A histidine on a short strand marked one edge of the site, beside helices that mixed greasy side chains with lysines and glutamates. The target was a bacterial addiction module toxin of the RelE/StbE family, and the binder was a nanobody. All structures and binding effects here were computed, and only experiments could confirm them.

Target sequence: MLKPIHLRLFEKEVVKAKKRGKDIEKLKEVMKLLTLDGPLPPKNRNHKLKGDYVGYWECHIEPDWLLVYKKTETEIIFARTGSHSDLF

Starting nanobody: QVQLVESGGGLVQAGDSLRLSCAASGRISILSAMGWFRQALGKEREFVAVISWDDGTTYYTDSVKGRFTISRDNAKNTVYLQMNSLKPEDTAVYYCARAELGDDVGTIEESEYNYWGQGTQVTVSS

This is the structural model for those sequences.
């Protein structure tokens, strides 16, 4: 089980998502699967990022609700969450 | 660095009440849960109560239901444990703990609590 780290920007973006009416329980469910270091279901479309986010991964909480994270041997770092246009 | 500082422990008689406080050194995320554990002399540490920081959903171990109430003050980053009708078997060191991910608070395992206070002693004499 990985130690979860929440970056400050990620925490602000979670609050923003909640204010926009997003179901934060969906986000928590995916975060739990990632923290247990288990595979994500295909619906989450997990994949590596490139460019400025080399070393990070992206998955989908919903089709246009993304979660950006990075794993080490002992930690999982939750970096960003939000719509594609808000993040990229 | 998250630091948790418990206070409010002491020596009381059976039937008395105590209120424990746990102040966090920084802002507690809405994703987190805050909990109380206790460890009696010669026993393993056991779960007491937990509260979700987002919506205030709570869960209690069976032996304290109806007697203990966990609550939070989001503005002060503080969690409380109101302990009523105390019994000698409630004697323990009480620990505040934070789980970074507080989904489904009734299923959070002790290993998911990443930050711990140093503990405060509660002693209930008969």
């Amino acid at each position: 089980m990985l130690k979860p780290i929440h970056l400050r920007l990620f925490e602000k973006e979670v609050v923003k998502a909640k204010k926009r009416g997003k179901d934060i329980e969906k986000l928590k469910e995916v975060m739990k699967l990632l923290t247990l270091d288990g595979p994500l279901p295909p619906k989450n479309r997990n994949h590596k990022l490139k460019g400025d986010y080399v070393g990070y991964w992206e998955c989908h909480i919903e089709p246009d609700w993304l979660l950006v994270y990075k794993k080490t041997e002992t930690e999982i770092i939750f970096a960003r969450t939000g719509s594609h246009s808000d993040l990229f | 660095q998250v630091q948790l500082v418990e206070s409010g422990g002491g020596l009381v008689q059976a039937g008395d009440s105590l209120r424990l406080s746990c102040a966090a050194s920084g802002r507690i995320s809405i994703l987190s849960a805050m909990g109380w554990f206790r460890q009696a002399l010669g026993k393993e540490r056991e779960f007491v109560a937990v509260i979700s920081w987002d919506d205030g959903t709570t869960y209690y171990t069976d032996s304290v239901k109806g007697r203990f109430t966990i609550s939070r003050d989001n503005a002060k980053n503080t969690v409380y444990l109101q302990m009523n009708s105390l019994k000698p078997e409630d004697t323990a060191v009480y620990y505040c703990a934070r789980a970074e991910l507080g989904d489904d608070v009734g299923t959070i395992e002790e290993s998911e609590y990443n930050y711990w206070g140093q503990g405060t002693q509660v002693t209930v004499s008969s």

Residues were numbered sequentially along each chain, and every change was made in the binder. The starting design, which had no reliable pose on the target, served as the first lead.

## Step 1

With Leu31→Ile + Asp54→Lys introduced into CDR1 and CDR2, predicted binding weakened. Neither design settled into a dependable pose, so no contact could explain the difference. The starting design stayed.

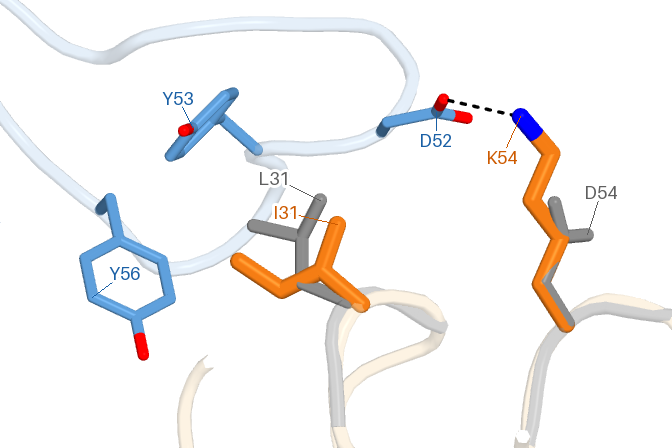
Leu31→Ile + Asp54→Lys near target Asp52, Tyr53 and Tyr56, with old side chains gray, new ones orange and target residues blue. The close-ups each come from a single predicted structure, whose polar contacts are dashed; the description keeps to bonds found in a majority of the models.

## Step 2

Asp54→Asn + Asp103→Phe: modelled binding improved over the starting design. A credible pose appeared, with CDR3's Phe103 against target Val14, Lys18 and Ile24, and Asn54 grazing target Val15. A ring plausibly suited that greasy patch better than a carboxylate, though neither change was tested alone. This became the current lead.

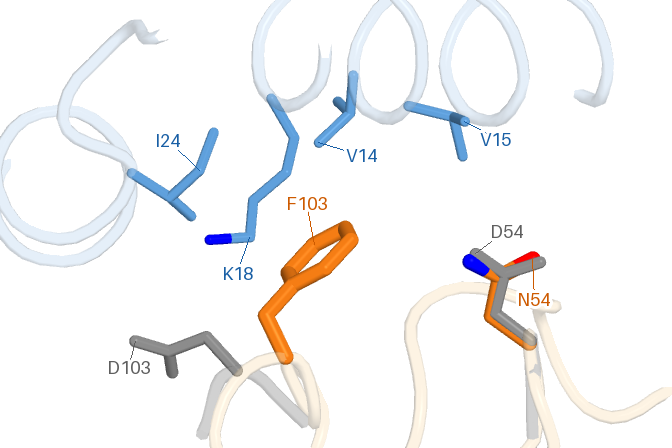
Asp103→Phe + Asp54→Asn with target Val14, Val15, Lys18 and Ile24.

## Step 3

In the Leu101→Phe + Ser111→Gly + Glu112→Gly variant, predicted recognition was far poorer than in the current lead. No reliable pose remained. In CDR3, Leu101 had rested on target Lys28 and Met31, and Glu112 had formed a salt bridge with that lysine; Ser111 had no steady contact. Crowding, lost charge or a floppier loop could each have contributed.

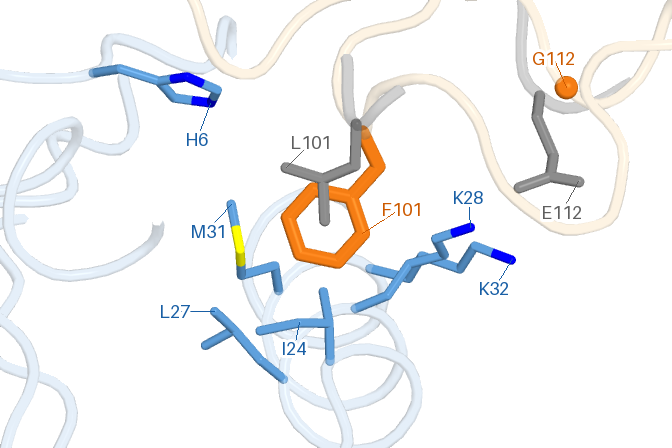
Leu101→Phe and Glu112→Gly near target Lys28, Met31 and Lys32.

## Step 4

Once Ala99→Gly + Phe103→Leu was made, the computed interaction was undermined. Leu103 kept target Lys18 but lost Val14 and Ile24, suggesting that it covered less surface than the ring. Position 99 made no steady contact either way. Binder Glu100 also left target His6, although binder Leu101 gained a backbone hydrogen bond to target Lys28.

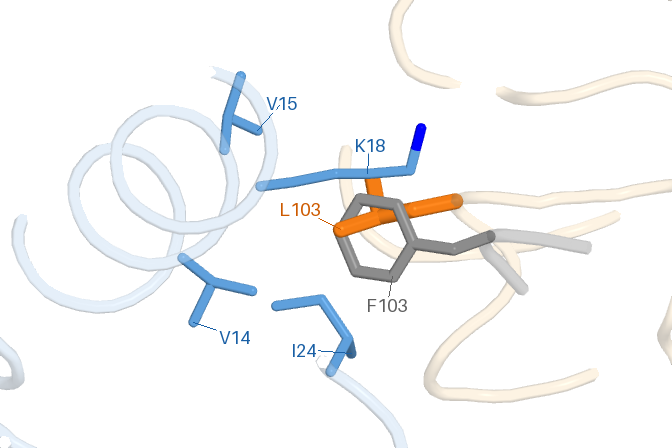
Phe103→Leu with target Val14, Val15, Lys18 and Ile24.

## Step 5

When Ser29→Ala + Ile30→Phe entered CDR1, predicted binding weakened sharply and the pose became uncertain. Ser29 had hydrogen-bonded to target His6 and Glu11, and Ile30 had leaned on that glutamate. Alanine could not make those side-chain bonds, and phenylalanine may have been too bulky.

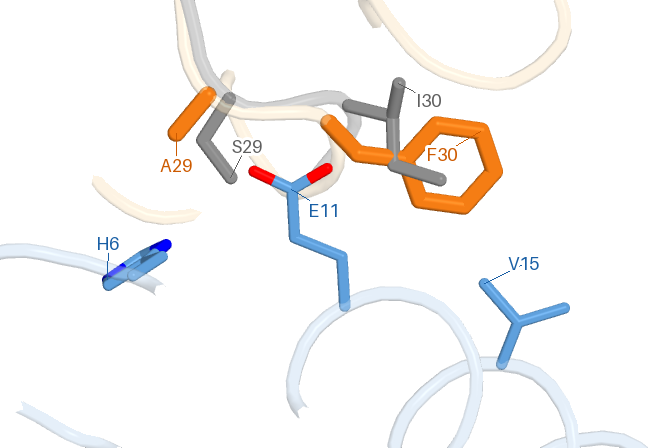
Ile30→Phe + Ser29→Ala near target His6, Glu11 and Val15.

## Step 6

Ser29→Tyr + Leu101→Ile: modelled binding improved over the current lead, and the pose shifted. Tyr29 traded serine's hydrogen bonds for packing against target Ile5 and His6, while Ile101 added target Lys32 to Lys28 and Met31.

Binder Ile30 gained a backbone hydrogen bond to target Glu11, binder Leu31 left Glu11 and reached Lys28 and Met31, and binder Glu100 lost target His6. Broader nonpolar contact probably outweighed the lost bonds. Both changes were carried forward.

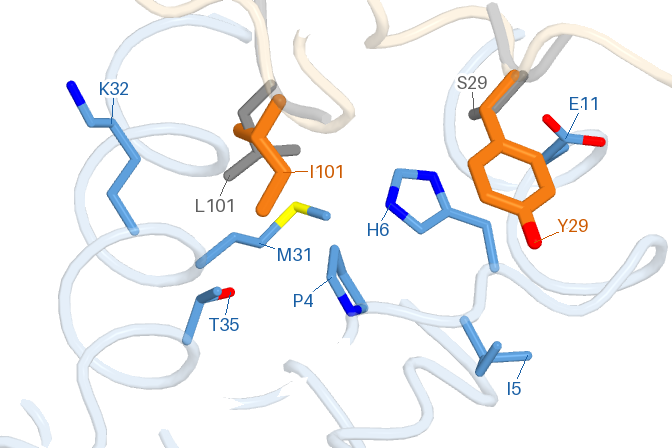
Leu101→Ile + Ser29→Tyr with target Ile5, His6, Met31 and Lys32.

## Step 7

In the Tyr29→Asp + Phe103→Gln + Tyr115→Pro variant, predicted recognition was much poorer, with no trustworthy pose. Tyr29 had covered target Ile5 and His6, and Phe103 had by then moved against target Glu25, Lys28, Glu29 and Lys32. Polar replacements probably packed less well. Proline may also have distorted the end of CDR3, where Tyr115 had only brushed target Lys3.

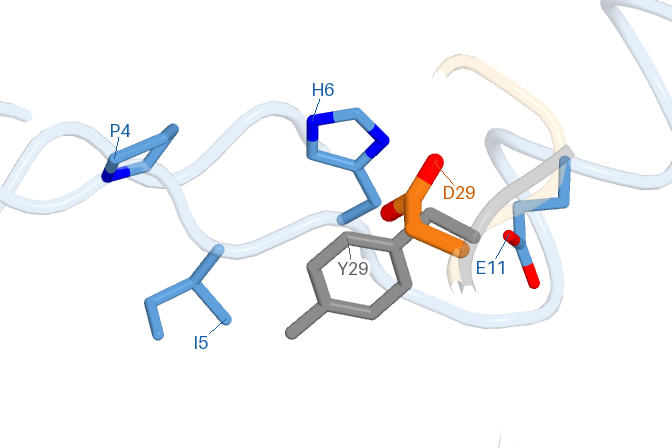
Tyr29→Asp near target Pro4, Ile5, His6 and Glu11.

## Step 8

Once Arg27→Met + Tyr29→Asn + Phe103→Arg was made, the computed interaction was badly undermined and no clear pose survived. CDR1's Arg27 had formed a salt bridge with target Glu11 and a hydrogen bond to the His6 backbone, while lying against Arg8 despite their like charges. Methionine could supply neither bond. Two packing rings also went, and Arg103 may have been repelled by target Lys28 and Lys32.

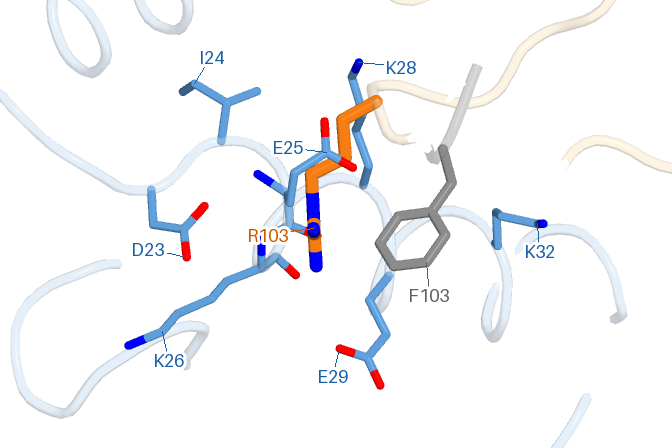
Phe103→Arg near target Glu25, Lys28, Glu29 and Lys32.

## Step 9

With Arg27→Ala + Tyr29→Thr introduced, predicted binding weakened greatly. Ala27 made no steady contact, and Thr29 touched target Glu11 instead of Ile5 and His6. In the shifted pose, binder Ile30 lost its hydrogen bond and binder Leu31 left target His6 and Phe10, although binder Glu100 regained His6. The shorter side chains apparently held CDR1 less securely.

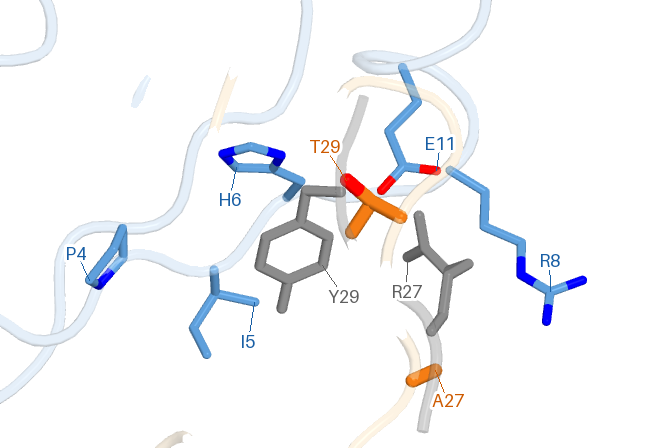
Tyr29→Thr + Arg27→Ala with target Ile5, His6, Arg8 and Glu11.

## Step 10

Leu31→Asn + Tyr115→Leu: modelled binding deteriorated steeply, leaving no reliable pose. Leu31 had nestled among target His6, Phe10, Val14, Lys28 and Met31, largely nonpolar surroundings likely to disfavor an amide. Tyr115 had only skimmed target Lys3, but its share of the loss was not isolated.

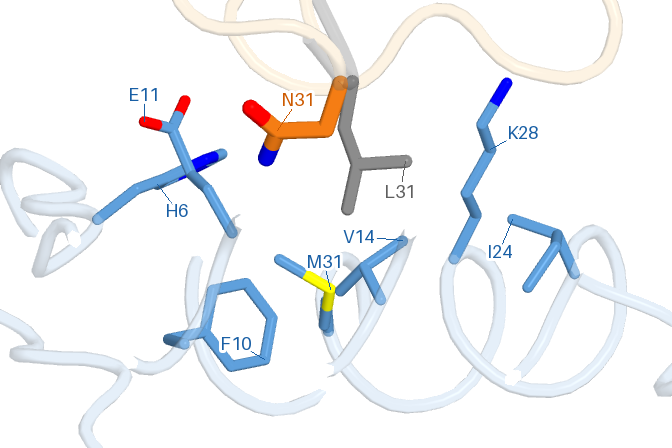
Leu31→Asn near target His6, Phe10, Val14 and Met31.

## Step 11

In the Leu31→Val + Phe103→Tyr variant, predicted recognition was far poorer. Val31 reached only target Glu11 and Val14, perhaps being too short for the patch at Phe10 and Met31. As the pose shifted, Tyr103 landed on target Val15, Lys18 and Ile24. Binder Asp55 and Glu112 lost their salt bridges to target Lys18 and Lys32, and binder Gly102 lost its backbone hydrogen bond to target Lys28.

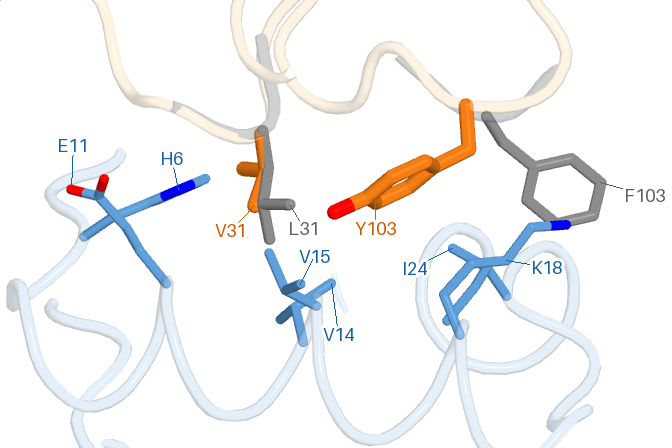
Leu31→Val + Phe103→Tyr with target Glu11, Val14, Val15, Lys18 and Ile24.

## Step 12

Once Asp104→Gly + Glu109→Ser + Asn114→Leu was made in CDR3, the computed interaction was strengthened. Leu114 lightly touched target Met1, Lys3 and Pro4, where asparagine had reached only Met1. Position 104 gave up a backbone hydrogen bond to target Glu25, binder Phe103 slipped off that residue, and position 109 remained without steady contact.

These contacts hardly explained the gain, though removing an acid near target Glu25 may have eased repulsion. All three changes joined the current lead.

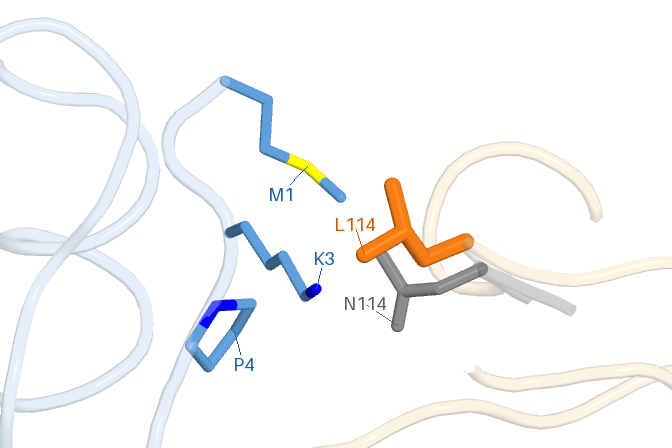
Asn114→Leu with target Met1, Lys3 and Pro4.

## Step 13

When Tyr29→Gly + Asp55→Trp was introduced, predicted binding weakened severely and the pose became unreliable. Glycine had no side chain to lay against target Ile5, His6 and Glu11, and tryptophan could not replace the salt bridge from CDR2's Asp55 to target Lys18. Either loss could have mattered.

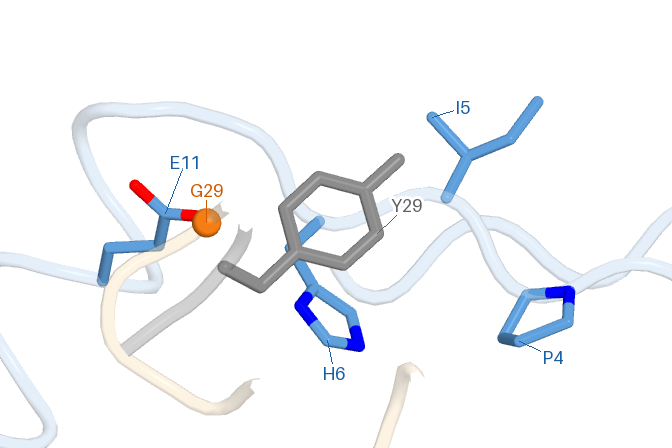
Tyr29→Gly near target Ile5, His6 and Glu11.

## Step 14

Arg27→Lys + Gly104→Asp: modelled binding deteriorated relative to the current lead. Lys27 kept the charge but made no steady contact, suggesting that arginine's flat, multi-donor tip mattered at target His6 and Glu11. The pose shifted, and binder Tyr29 and Ile30 lost bonding or packing at target Glu11. New contacts, including a salt bridge from Asp104 to target Lys18, did not compensate.

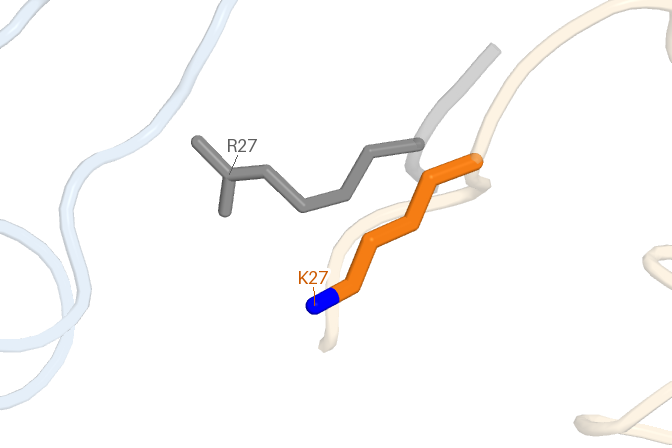
Arg27→Lys, with no target residue close enough to be drawn.

## Step 15

In the Arg27→Trp + Ile30→Pro + Phe103→Trp variant, predicted recognition was much poorer, and no dependable pose emerged. Trp27 could not form a salt bridge with target Glu11, and Pro30 lacked the backbone NH to donate a hydrogen bond to it. Trp103 may also have been too large where phenylalanine had met target Glu29 and Lys32.

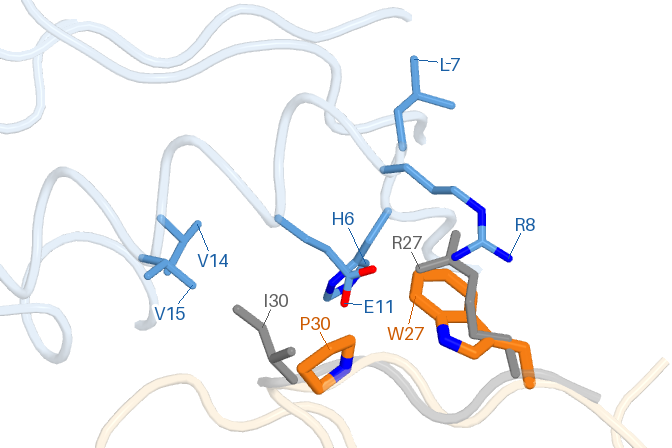
Arg27→Trp and Ile30→Pro near target His6, Arg8, Glu11 and Val14.

## Step 16

Once Arg27→Ser + Glu100→Asp + Glu112→Leu was made, the computed interaction was heavily undermined, with no settled pose. The changes removed the charges behind two salt bridges, from Arg27 to target Glu11 and from Glu112 to target Lys32. They also shortened Glu100, which had rested on target Pro4.

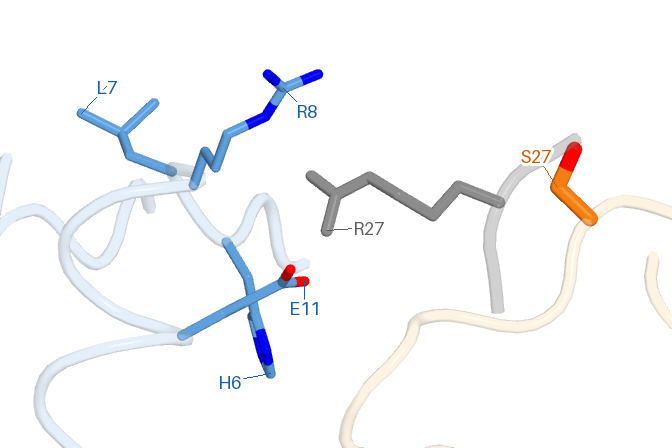
Arg27→Ser near target His6, Arg8 and Glu11.

## Step 17

With Leu31→Gly + Gly102→Lys introduced, predicted binding weakened markedly and the pose could not be trusted. Glycine removed the side chain that had covered target His6, Phe10, Val14 and Met31. Lys102 put a positive charge where the binder backbone had hydrogen-bonded to target Lys28, which plausibly added repulsion.

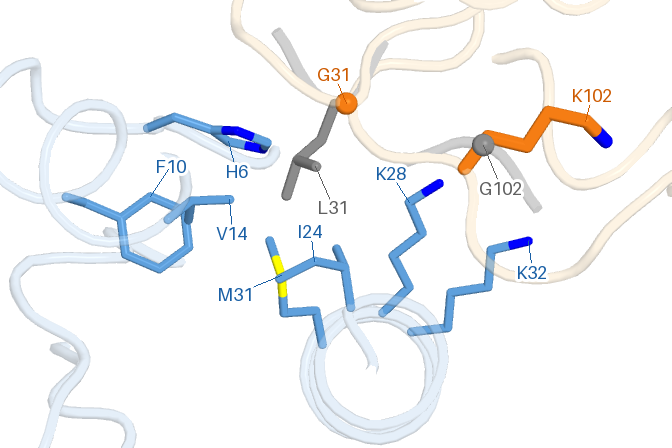
Leu31→Gly + Gly102→Lys near target Phe10, Val14, Lys28 and Met31.

## Step 18

Ile101→Leu + Leu114→Asn: modelled binding deteriorated with these two reversions. Leu101 kept target Met31 and Lys32 but lost Lys28 and Phe78, suggesting that isoleucine's branching fitted better. Asn114 retained only a light touch on target Pro4, losing Met1 and Lys3. The current lead was kept.

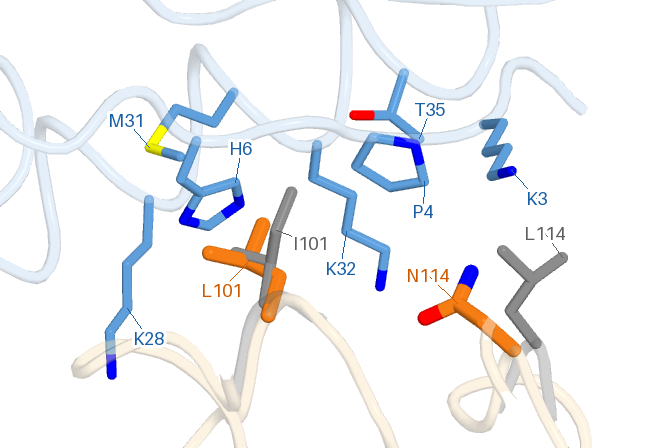
Ile101→Leu + Leu114→Asn with target Lys3, Pro4, Lys28, Met31 and Lys32.

## Step 19

In the Ser32→Ala + Asn54→Asp variant, predicted recognition improved over the current lead. Asn54 had merely grazed target Lys18, whereas the restored aspartate formed a backbone hydrogen bond to it and a salt bridge with target Lys28. Position 32 in CDR1 had no steady contact before or after, though an indirect effect remained possible.

Binder Ser52 gained a hydrogen bond to target Lys28, and binder Phe103 regained target Glu25. In exchange, binder Asp55 lost its salt bridge, both aspartates sat near the like-charged Glu25, and binder Tyr29 and Leu31 gave up some packing. Engaging Lys28 apparently outweighed these costs, and both changes were kept.

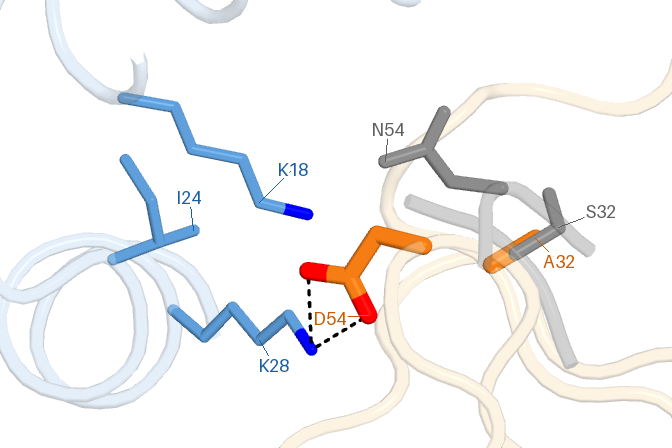
Asn54→Asp + Ser32→Ala with target Lys18, Ile24 and Lys28.

## What the predictions favored

The step 19 design was the best overall, with a confidently modelled interface and far better predicted binding than the start. It carried Ser29→Tyr + Ser32→Ala + Leu101→Ile + Asp103→Phe + Asp104→Gly + Glu109→Ser + Asn114→Leu.

Final nanobody: QVQLVESGGGLVQAGDSLRLSCAASGRIYILAAMGWFRQALGKEREFVAVISWDDGTTYYTDSVKGRFTISRDNAKNTVYLQMNSLKPEDTAVYYCARAEIGFGVGTISESEYLYWGQGTQVTVSS

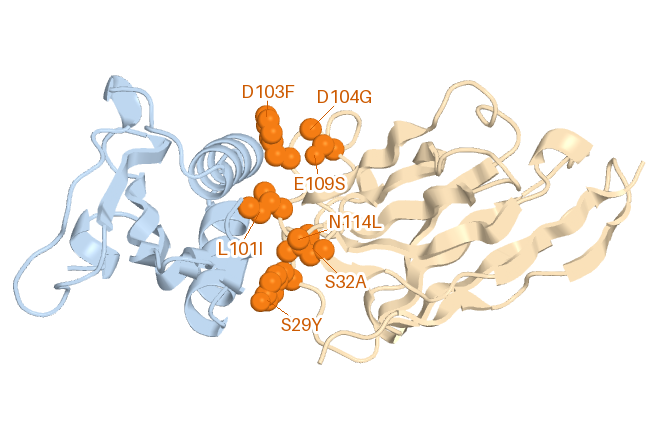
The final complex, with the target pale blue, the binder pale orange and side chains that differ from the start as orange spheres.

Because changes always came in groups, the preferences at single positions remained inferences. In CDR1, the predictions favored arginine at 27 for target Glu11 and the His6 backbone, and tyrosine at 29 against target Ile5 and His6. They favored isoleucine at 30, with its backbone free to bond to target Glu11, and leucine at 31 against target Phe10, Val14 and Met31.

In CDR3, they favored isoleucine at 101 among target Pro4, Met31, Thr35 and Phe78, and phenylalanine at 103 along the carbon chains of target Glu25, Lys28, Glu29 and Lys32. Acids at binder positions 54 and 112 paired with target Lys28 and Lys32, while glycine at 104 and leucine at 114 had more tentative support.

Designs fared worse in the predictions when they replaced binder Arg27, even with lysine, shrank the side chains at 29 or 31, or exchanged Phe103 for a smaller, larger or more polar residue. Proline at 30 and added positive charge facing the target's lysines also looked best avoided.